# Designing a minibinder for ependymin related protein-1

The target is ependymin related protein-1 from Euthyneura.

Target sequence: MYADISYDLTNRRVREVEYVEDGSDREYFDVLYLHNINKEYRIDLKMKNCSVSALTRPFIHFGLPPDAKYTGTANIGPVNFPDEHATVILFEGENTREGGFYYGEVTTPDCIPVNTGFYSNRTGYIHTSFFDITGGIPDPSVFIPPTGCTPK

Starting binder: RFEFYFFKLKFSIEIPDEAFRRLLAELKKKNDDDLSDDDAYADVAHLLIDMAMAFFYDEFFPDFDDERR

The two are predicted to dock like this:
């Protein structure tokens, strides 16, 4: 599964362009969450339809879990090649939401996410890789609601 | 430190197929068969996105700020 996220904590807005792959099945969604007006806009990009409804989920704060523990520092790539390595901080903890454990890596000093892993009996191991990260929102029009959406 | 107030990022999530199918079936069962397959698929995807996002809070790790380039 693959996602392209635009995130605004201040105005509690999230846009998610989602590519879901399950065997031979391919689903594409474009979802806009506007928490301040309790609206969720969901576009099925294969069927080319849009629905609007009340929010189905709470606003998720993006950040490290409060109980995460520092476990070390490592380098990704050869440290003697400055343009071809990154120094990361390693962390781990217990996943109180799902049970089990988690781990991850963020860059130092700016704490940019690199990857996380999560294990639970319900899901097994889930691995998340983060990339193409930009501070700020280059195009704020991503938060403008689509037109022509039908109520659910 | 990275600013978590406003950002754009991409990520990929790898989950075992059996776990994905179980979550899908569990969600459809909870909704008493009124949920279409496409809506159930989307809701599982959003649950996985929420799980990936919930691992990062902007106020928790001041200790990682003591290293500078």
């Amino acid at each position: 599964m693959y996602a392209d996220i635009s995130y605004d904590l201040t105005n509690r807005r999230v846009r998610e362009v989602e590519y879901v792959e399950d065997g031979s099945d391919r689903e594409y969604f474009d979802v806009l969450y506007l928490h301040n007006i309790n609206k969720e806009y969901r576009i099925d990009l294969k069927m080319k339809n849009c629905s609007v409804s009340a929010l189905t989920r709470p606003f998720i704060h993006f950040g490290l879990p409060p109980d995460a523990k520092y476990t070390g520092t490592a380098n990704i790539g050869p440290v003697n090649f400055p343009d071809e390595h990154a120094t990361v901080i390693l962390f781990e903890g217990e996943n109180t939401r799902e049970g089990g454990f988690y781990y991850g890596e963020v860059t130092t000093p700016d704490c940019i996410p690199v990857n996380t892993g999560f294990y639970s009996n319900r899901t097994g191991y889930i691995h998340t890789s983060f990339f193409d990260i930009t501070g700020g929102i280059p195009d704020p029009s991503v938060f403008i609601p689509p037109t022509g959406c039908t109520p659910k | 430190r990275f600013e978590f107030y406003f950002f754009k990022l991409k990520f990929s999530i790898e989950i075992p197929d059996e776990a994905f199918r179980r979550l899908l079936a569990e969600l459809k069962k909870k909704n008493d068969d009124d949920l279409s397959d496409d809506d159930a698929y989307a809701d599982v995807a959003h649950l996985l996105i929420d799980m990936a996002m919930a691992f990062f809070y902007d106020e928790f790790f001041p200790d990682f700020d003591d290293e500078r380039r």

All structures here are computer models, and every effect on binding is predicted from them rather than measured.

## Trial 1

Binder Ser12, in the strand, makes a backbone hydrogen bond with target Ser129. Is S12K beneficial, detrimental or neutral?

Prediction: Neutral. Lysine keeps the bond and adds packing on target Tyr2, apparently too little to matter. The starting design remains the incumbent, or best so far.

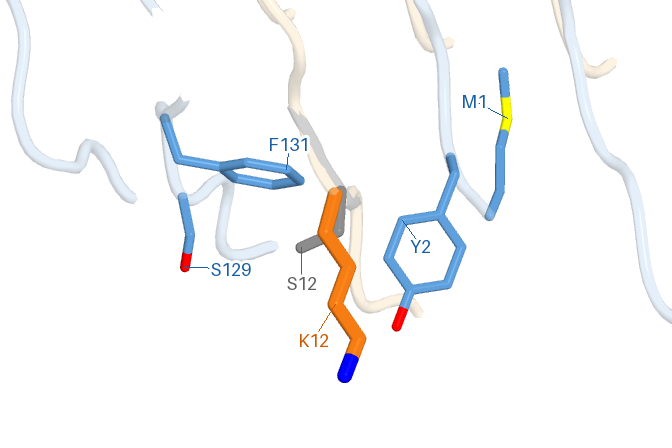
S12K beside target Tyr2 and Ser129, with the old side chain gray, the new one orange and target residues blue. Here and below, any dashes link polar atoms that lie close in one sampled model; the text goes by what most predictions agree on, which may be fewer bonds.

## Trial 2

Binder Lys10 forms a salt bridge with target Asp132, and Ile13 packs on target Met1. What would you expect K10L/I13R to do to binding?

Prediction: Probably weaken it, so the incumbent stays. The variant has no reliable modelled pose. Losing the salt bridge or putting a charge against methionine could each be responsible.

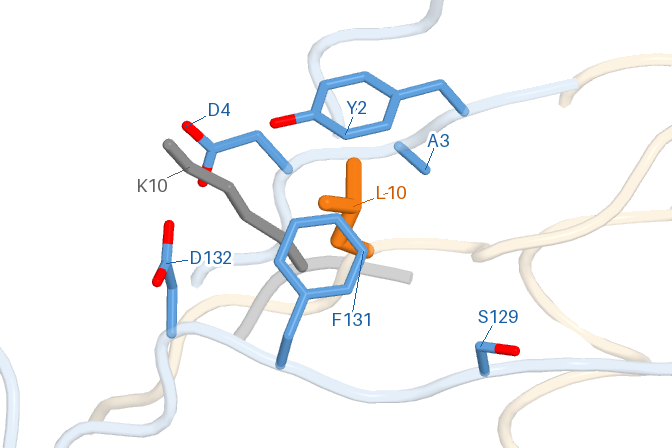
K10L, laid onto the earlier pose, near target Asp4, Phe131 and Asp132.

## Trial 3

Binder loop residues Phe60 and Phe61 have no consistent target contacts. If we make F60L/F61W, do we lose affinity?

Prediction: No, affinity is kept, and the incumbent stays. Leu60 meets target Ile60 and Trp61 meets target Asn95, but these contacts seem to add little.

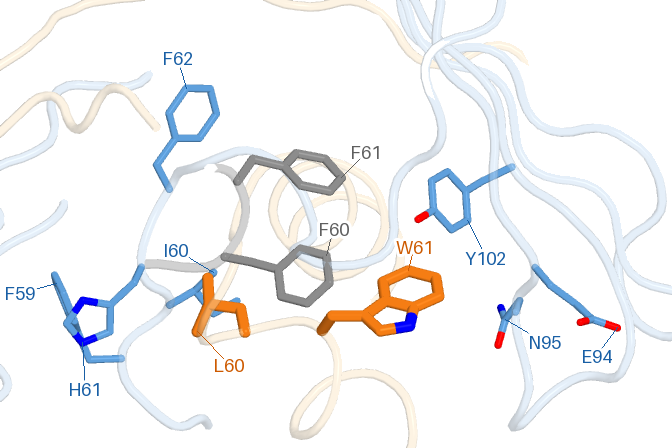
F60L/F61W near target Ile60 and Asn95, with the old binder laid onto the new pose.

## Trial 4

Binder Ala54, ending the second helix, grazes target Ile60, His61, Gly63 and Pro65. Which label fits A54N: beneficial, detrimental or neutral?

Prediction: Neutral, and it is not kept. Asparagine only brushes target Pro65, so neither residue appears to contribute much.

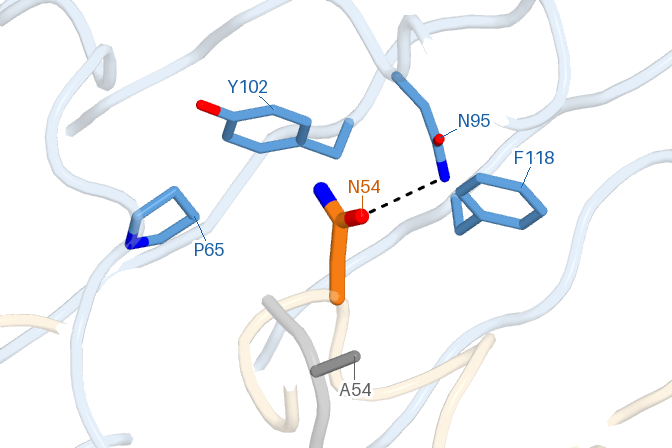
A54N near target Pro65, with the old binder laid onto the new pose.

## Trial 5

Binder Phe11, in the strand, packs on target Ala3, Ile5, Thr128 and Phe130, while loop residue Phe64 has no lasting contact. What might F11L/F64V do to binding?

Prediction: Probably strengthen it, and this becomes the incumbent. Leu11 keeps all that packing except target Thr128, and Val64 skims target Arg122. Leucine may fit the nonpolar patch more comfortably, but the two effects cannot be separated.

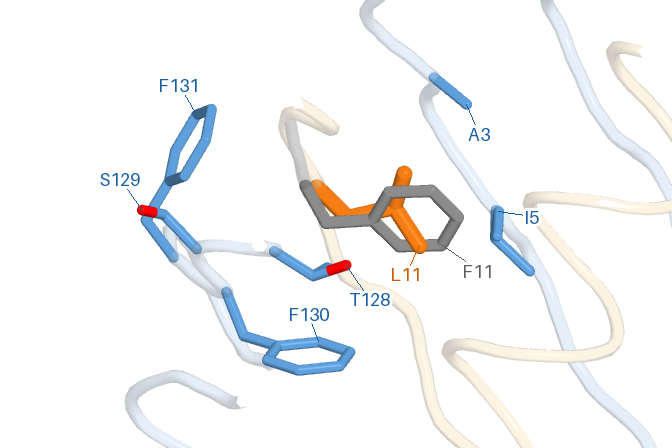
F11L among target Ala3, Ile5, Thr128 and Phe130.

## Trial 6

In the incumbent, binder Phe60 rests on target Ile60. Does F60E cost affinity?

Prediction: No, affinity holds, and the incumbent stays. Glutamate finds no regular partner, which suggests that this packing is dispensable.

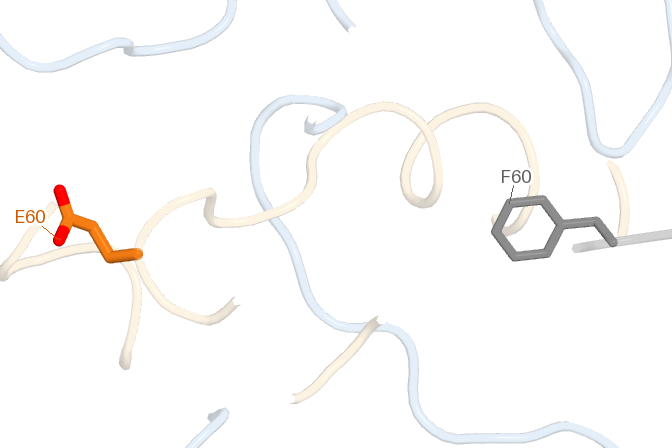
F60E, with the old binder laid onto the new pose and no target residue close enough to draw.

## Trial 7

Binder Leu11 packs on target Ala3, Ile5 and Phe130. Would you call L11I beneficial, detrimental or neutral?

Prediction: Neutral, so leucine stays. Isoleucine keeps these contacts and reaches target Thr128. The patch seems to accept either aliphatic shape.

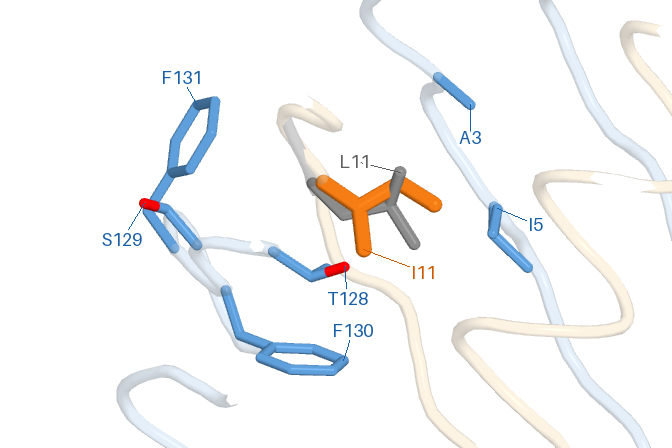
L11I among target Ala3, Ile5, Thr128 and Phe130.

## Trial 8

Binder Glu26, in the first helix, pairs with target Arg122. Binder Tyr41, in the second, hydrogen-bonds to target Asp22. What do you expect E26D/Y41F to do to binding?

Prediction: Probably nothing, and neither change is kept. Asp26 preserves the salt bridge. Phe41 loses the hydrogen bond but lies against target Val20, Asp22, Asp25, Glu27 and Phe29, perhaps an even trade.

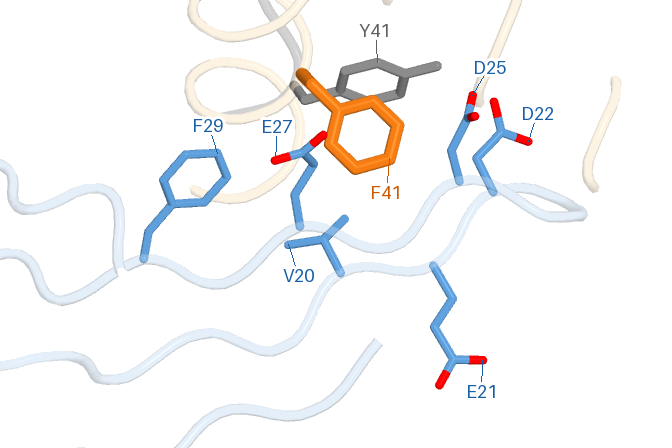
Y41F beside target Val20, Asp22, Asp25, Glu27 and Phe29.

## Trial 9

Binder Ser12 now touches target Tyr2, and Tyr41 still bonds to target Asp22. If we make S12K/Y41K, do we lose affinity?

Prediction: No, we gain it, and both changes enter the incumbent. Lys12 keeps serine's contacts, while Lys41 forms salt bridges with target Asp22, Asp25 and Glu27. A positive charge suits this acidic cluster and is a plausible cause, since S12K was neutral earlier, but Y41K is not tested alone.

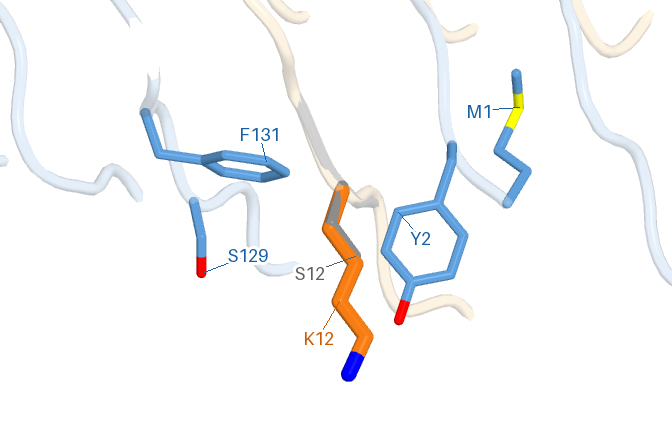
S12K beside target Tyr2 and Ser129.

## Trial 10

Binder Leu9, in the strand, packs on target Ile5, Phe130 and Ile133. Binder Asp39, in the second helix, pairs with target Arg42. Is L9H/D39A beneficial, detrimental or neutral?

Prediction: Strongly detrimental, so the incumbent stays. His9 puts a polar ring among the same hydrophobic neighbors, and Ala39 loses the salt bridge. Either or both could explain the drop.

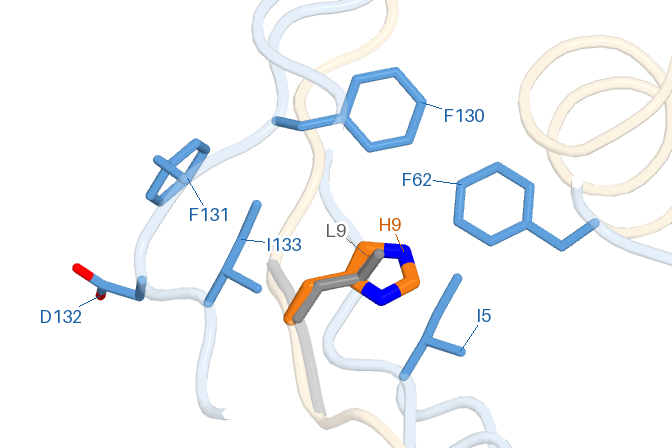
L9H among target Ile5, Phe130 and Ile133.

## Trial 11

Binder loop residue Asp58 forms a salt bridge with target Arg97. How would you expect D58V to affect binding, if at all?

Prediction: Probably strengthen it, giving a new incumbent. The salt bridge goes, and the Val58 backbone hydrogen-bonds to target Asn95. That bond does not require valine, so the gain may reflect how the loop settles.

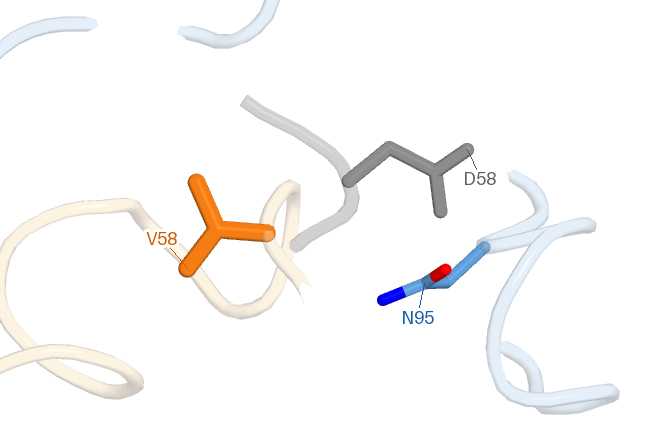
D58V near target Asn95, with the old binder laid onto the new pose.

## Trial 12

Binder Phe61 now lies just within reach of target Glu98 and Arg122. If we make F61K, do we lose affinity?

Prediction: Yes, affinity falls, and phenylalanine stays. Lysine makes no persistent contact, but so small a difference does not explain the result. An aromatic ring, also present in the tolerated Trp61 variant, may support the loop's shape.

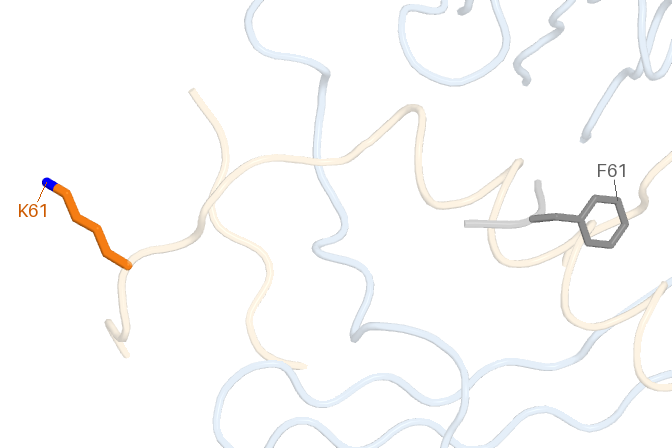
F61K, with the old binder laid onto the new pose and no target residue near enough to show.

## Trial 13

Binder Leu11 sits against target Ala3, Ile5 and Phe130. Choose a label for L11Y: beneficial, detrimental or neutral.

Prediction: Strongly detrimental, so leucine stays. Tyrosine keeps the backbone bond to target Ala3 but stops packing on it, and touches target Thr128. The starting design accommodates phenylalanine here, so the likely problem is the hydroxyl, which adds length and polarity in a nonpolar site.

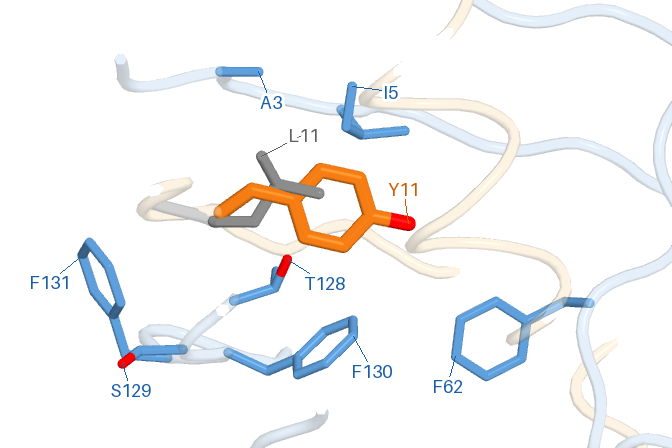
L11Y among target Ala3, Ile5, Thr128 and Phe130.

## Trial 14

Binder Leu48, in the second helix, touches target Met1. Binder loop residue Phe56 packs on target Phe118 and Ile126, and its backbone bonds to target Asn95. What should L48V/F56I do to binding?

Prediction: Probably weaken it, and the incumbent stays. Val48 still reaches target Met1, while Ile56 moves to target Phe62, Gly63, Thr116 and Phe130. The smaller side chains may fill the surface less well, though neither can be singled out.

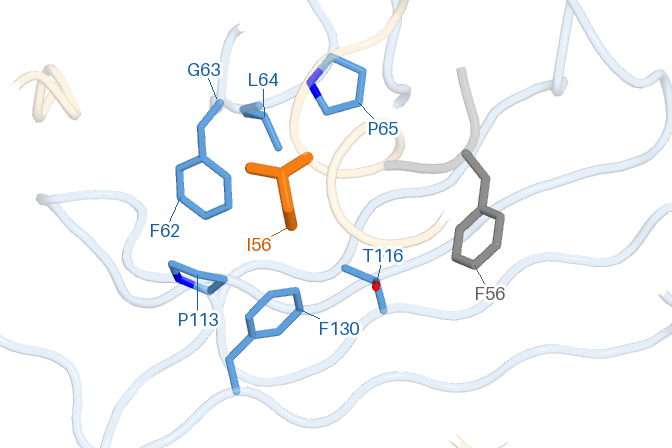
F56I near target Phe62, Gly63, Thr116 and Phe130, with the old binder laid onto the new pose.

## Trial 15

Binder Phe6, at the start of the strand, packs on target Asp8, Gly136 and Ile137. Does F6H cost affinity?

Prediction: No, we gain it, and His6 joins the incumbent. Histidine keeps the packing on target Asp8 and Gly136 and adds hydrogen bonds to target Asp8 and Thr10. A ring that can bond to these polar neighbors probably suits them better.

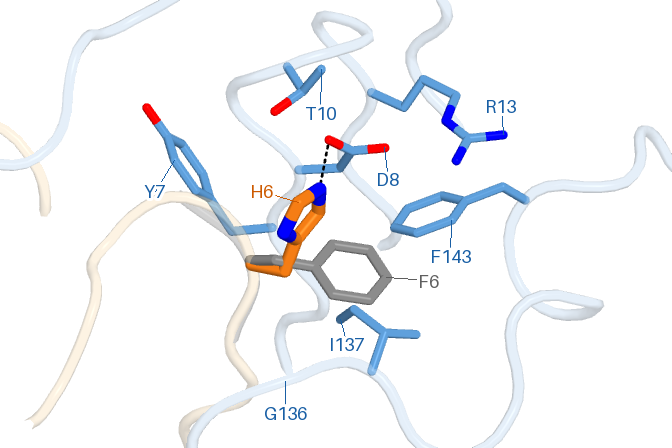
F6H beside target Asp8, Thr10 and Gly136.

## Trial 16

Binder His46, in the second helix, hydrogen-bonds to target Tyr33 and packs on it and target Arg57. Binder Val64 touches target Thr56. Is H46Q/V64F beneficial, detrimental or neutral?

Prediction: Detrimental, so the incumbent stays. Gln46 keeps the packing without the hydrogen bond, and Phe64 loses regular contact. Either loss could matter, although Phe64 is also on the losing side in trial 5.

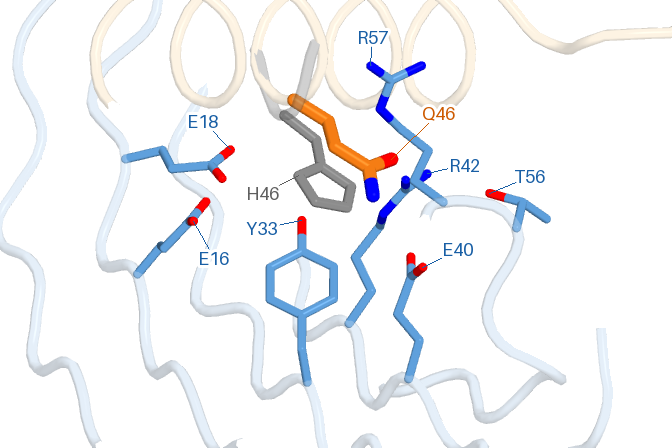
H46Q near target Tyr33 and Arg57.

## Trial 17

Binder Lys8, in the strand, packs on target Ser6 and Pro138, and its backbone bonds to target Thr134. What would K8T do to binding, if anything?

Prediction: Probably nothing, and lysine stays. Of these contacts, threonine loses only target Pro138, suggesting that the long, charged side chain adds little.

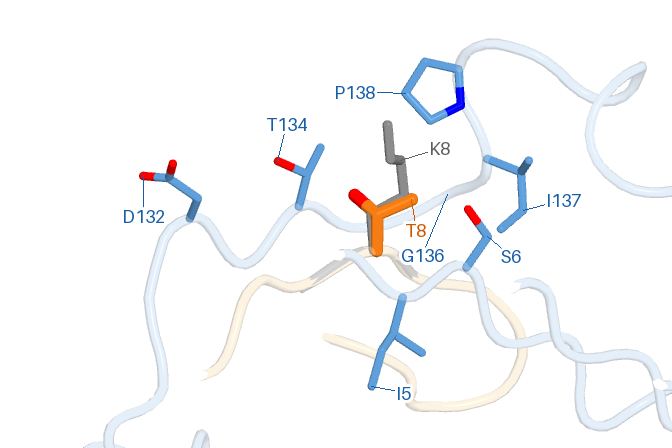
K8T near target Ser6, Thr134 and Pro138.

## What this target wants

The best design carries F6H/F11L/S12K/Y41K/D58V/F64V. It has a confidently modelled interface and is predicted to bind far better than the start.

Final binder: RFEFYHFKLKLKIEIPDEAFRRLLAELKKKNDDDLSDDDAKADVAHLLIDMAMAFFYVEFFPDVDDERR

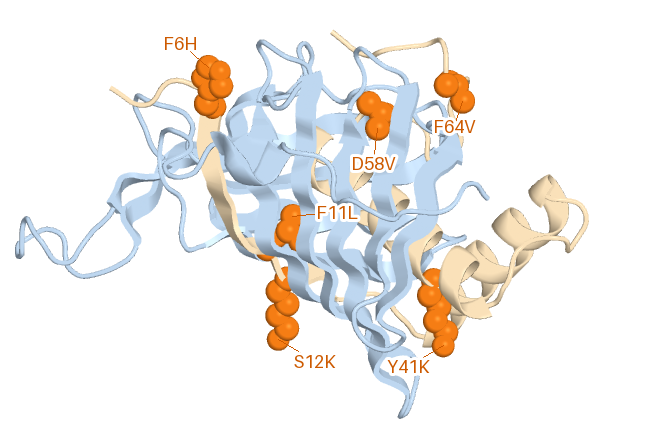
The final complex, with the target pale blue, the binder pale orange and the side chains that differ from the start as orange spheres.

The predictions favor a binder strand, residues 6 to 14, that pairs through its backbone with the target on both sides. Along it, they favor a hydrogen-bonding ring at position 6 beside target Asp8 and Thr10, and leucine or isoleucine at 11 against target Ala3, Ile5 and Phe130. They argue for keeping Leu9 and Ile13 hydrophobic and Lys10 paired with target Asp132, although these are changed only in pairs. Binder positions 8 and 12 appear tolerant.

In the second helix, the favored design has Lys41 facing target Asp22, Asp25 and Glu27, Asp39 paired with target Arg42, and His46 bonded to target Tyr33, again on evidence from paired changes. In the following loop, it retains aromatic Phe55 and Phe56 on hydrophobic target surface, and has valine at 58 and 64.

The predictions disfavor tyrosine at binder position 11 and lysine at 61. They also caution against polar groups in the strand's hydrophobic sites, and against removing the salt bridges at binder positions 10 and 39.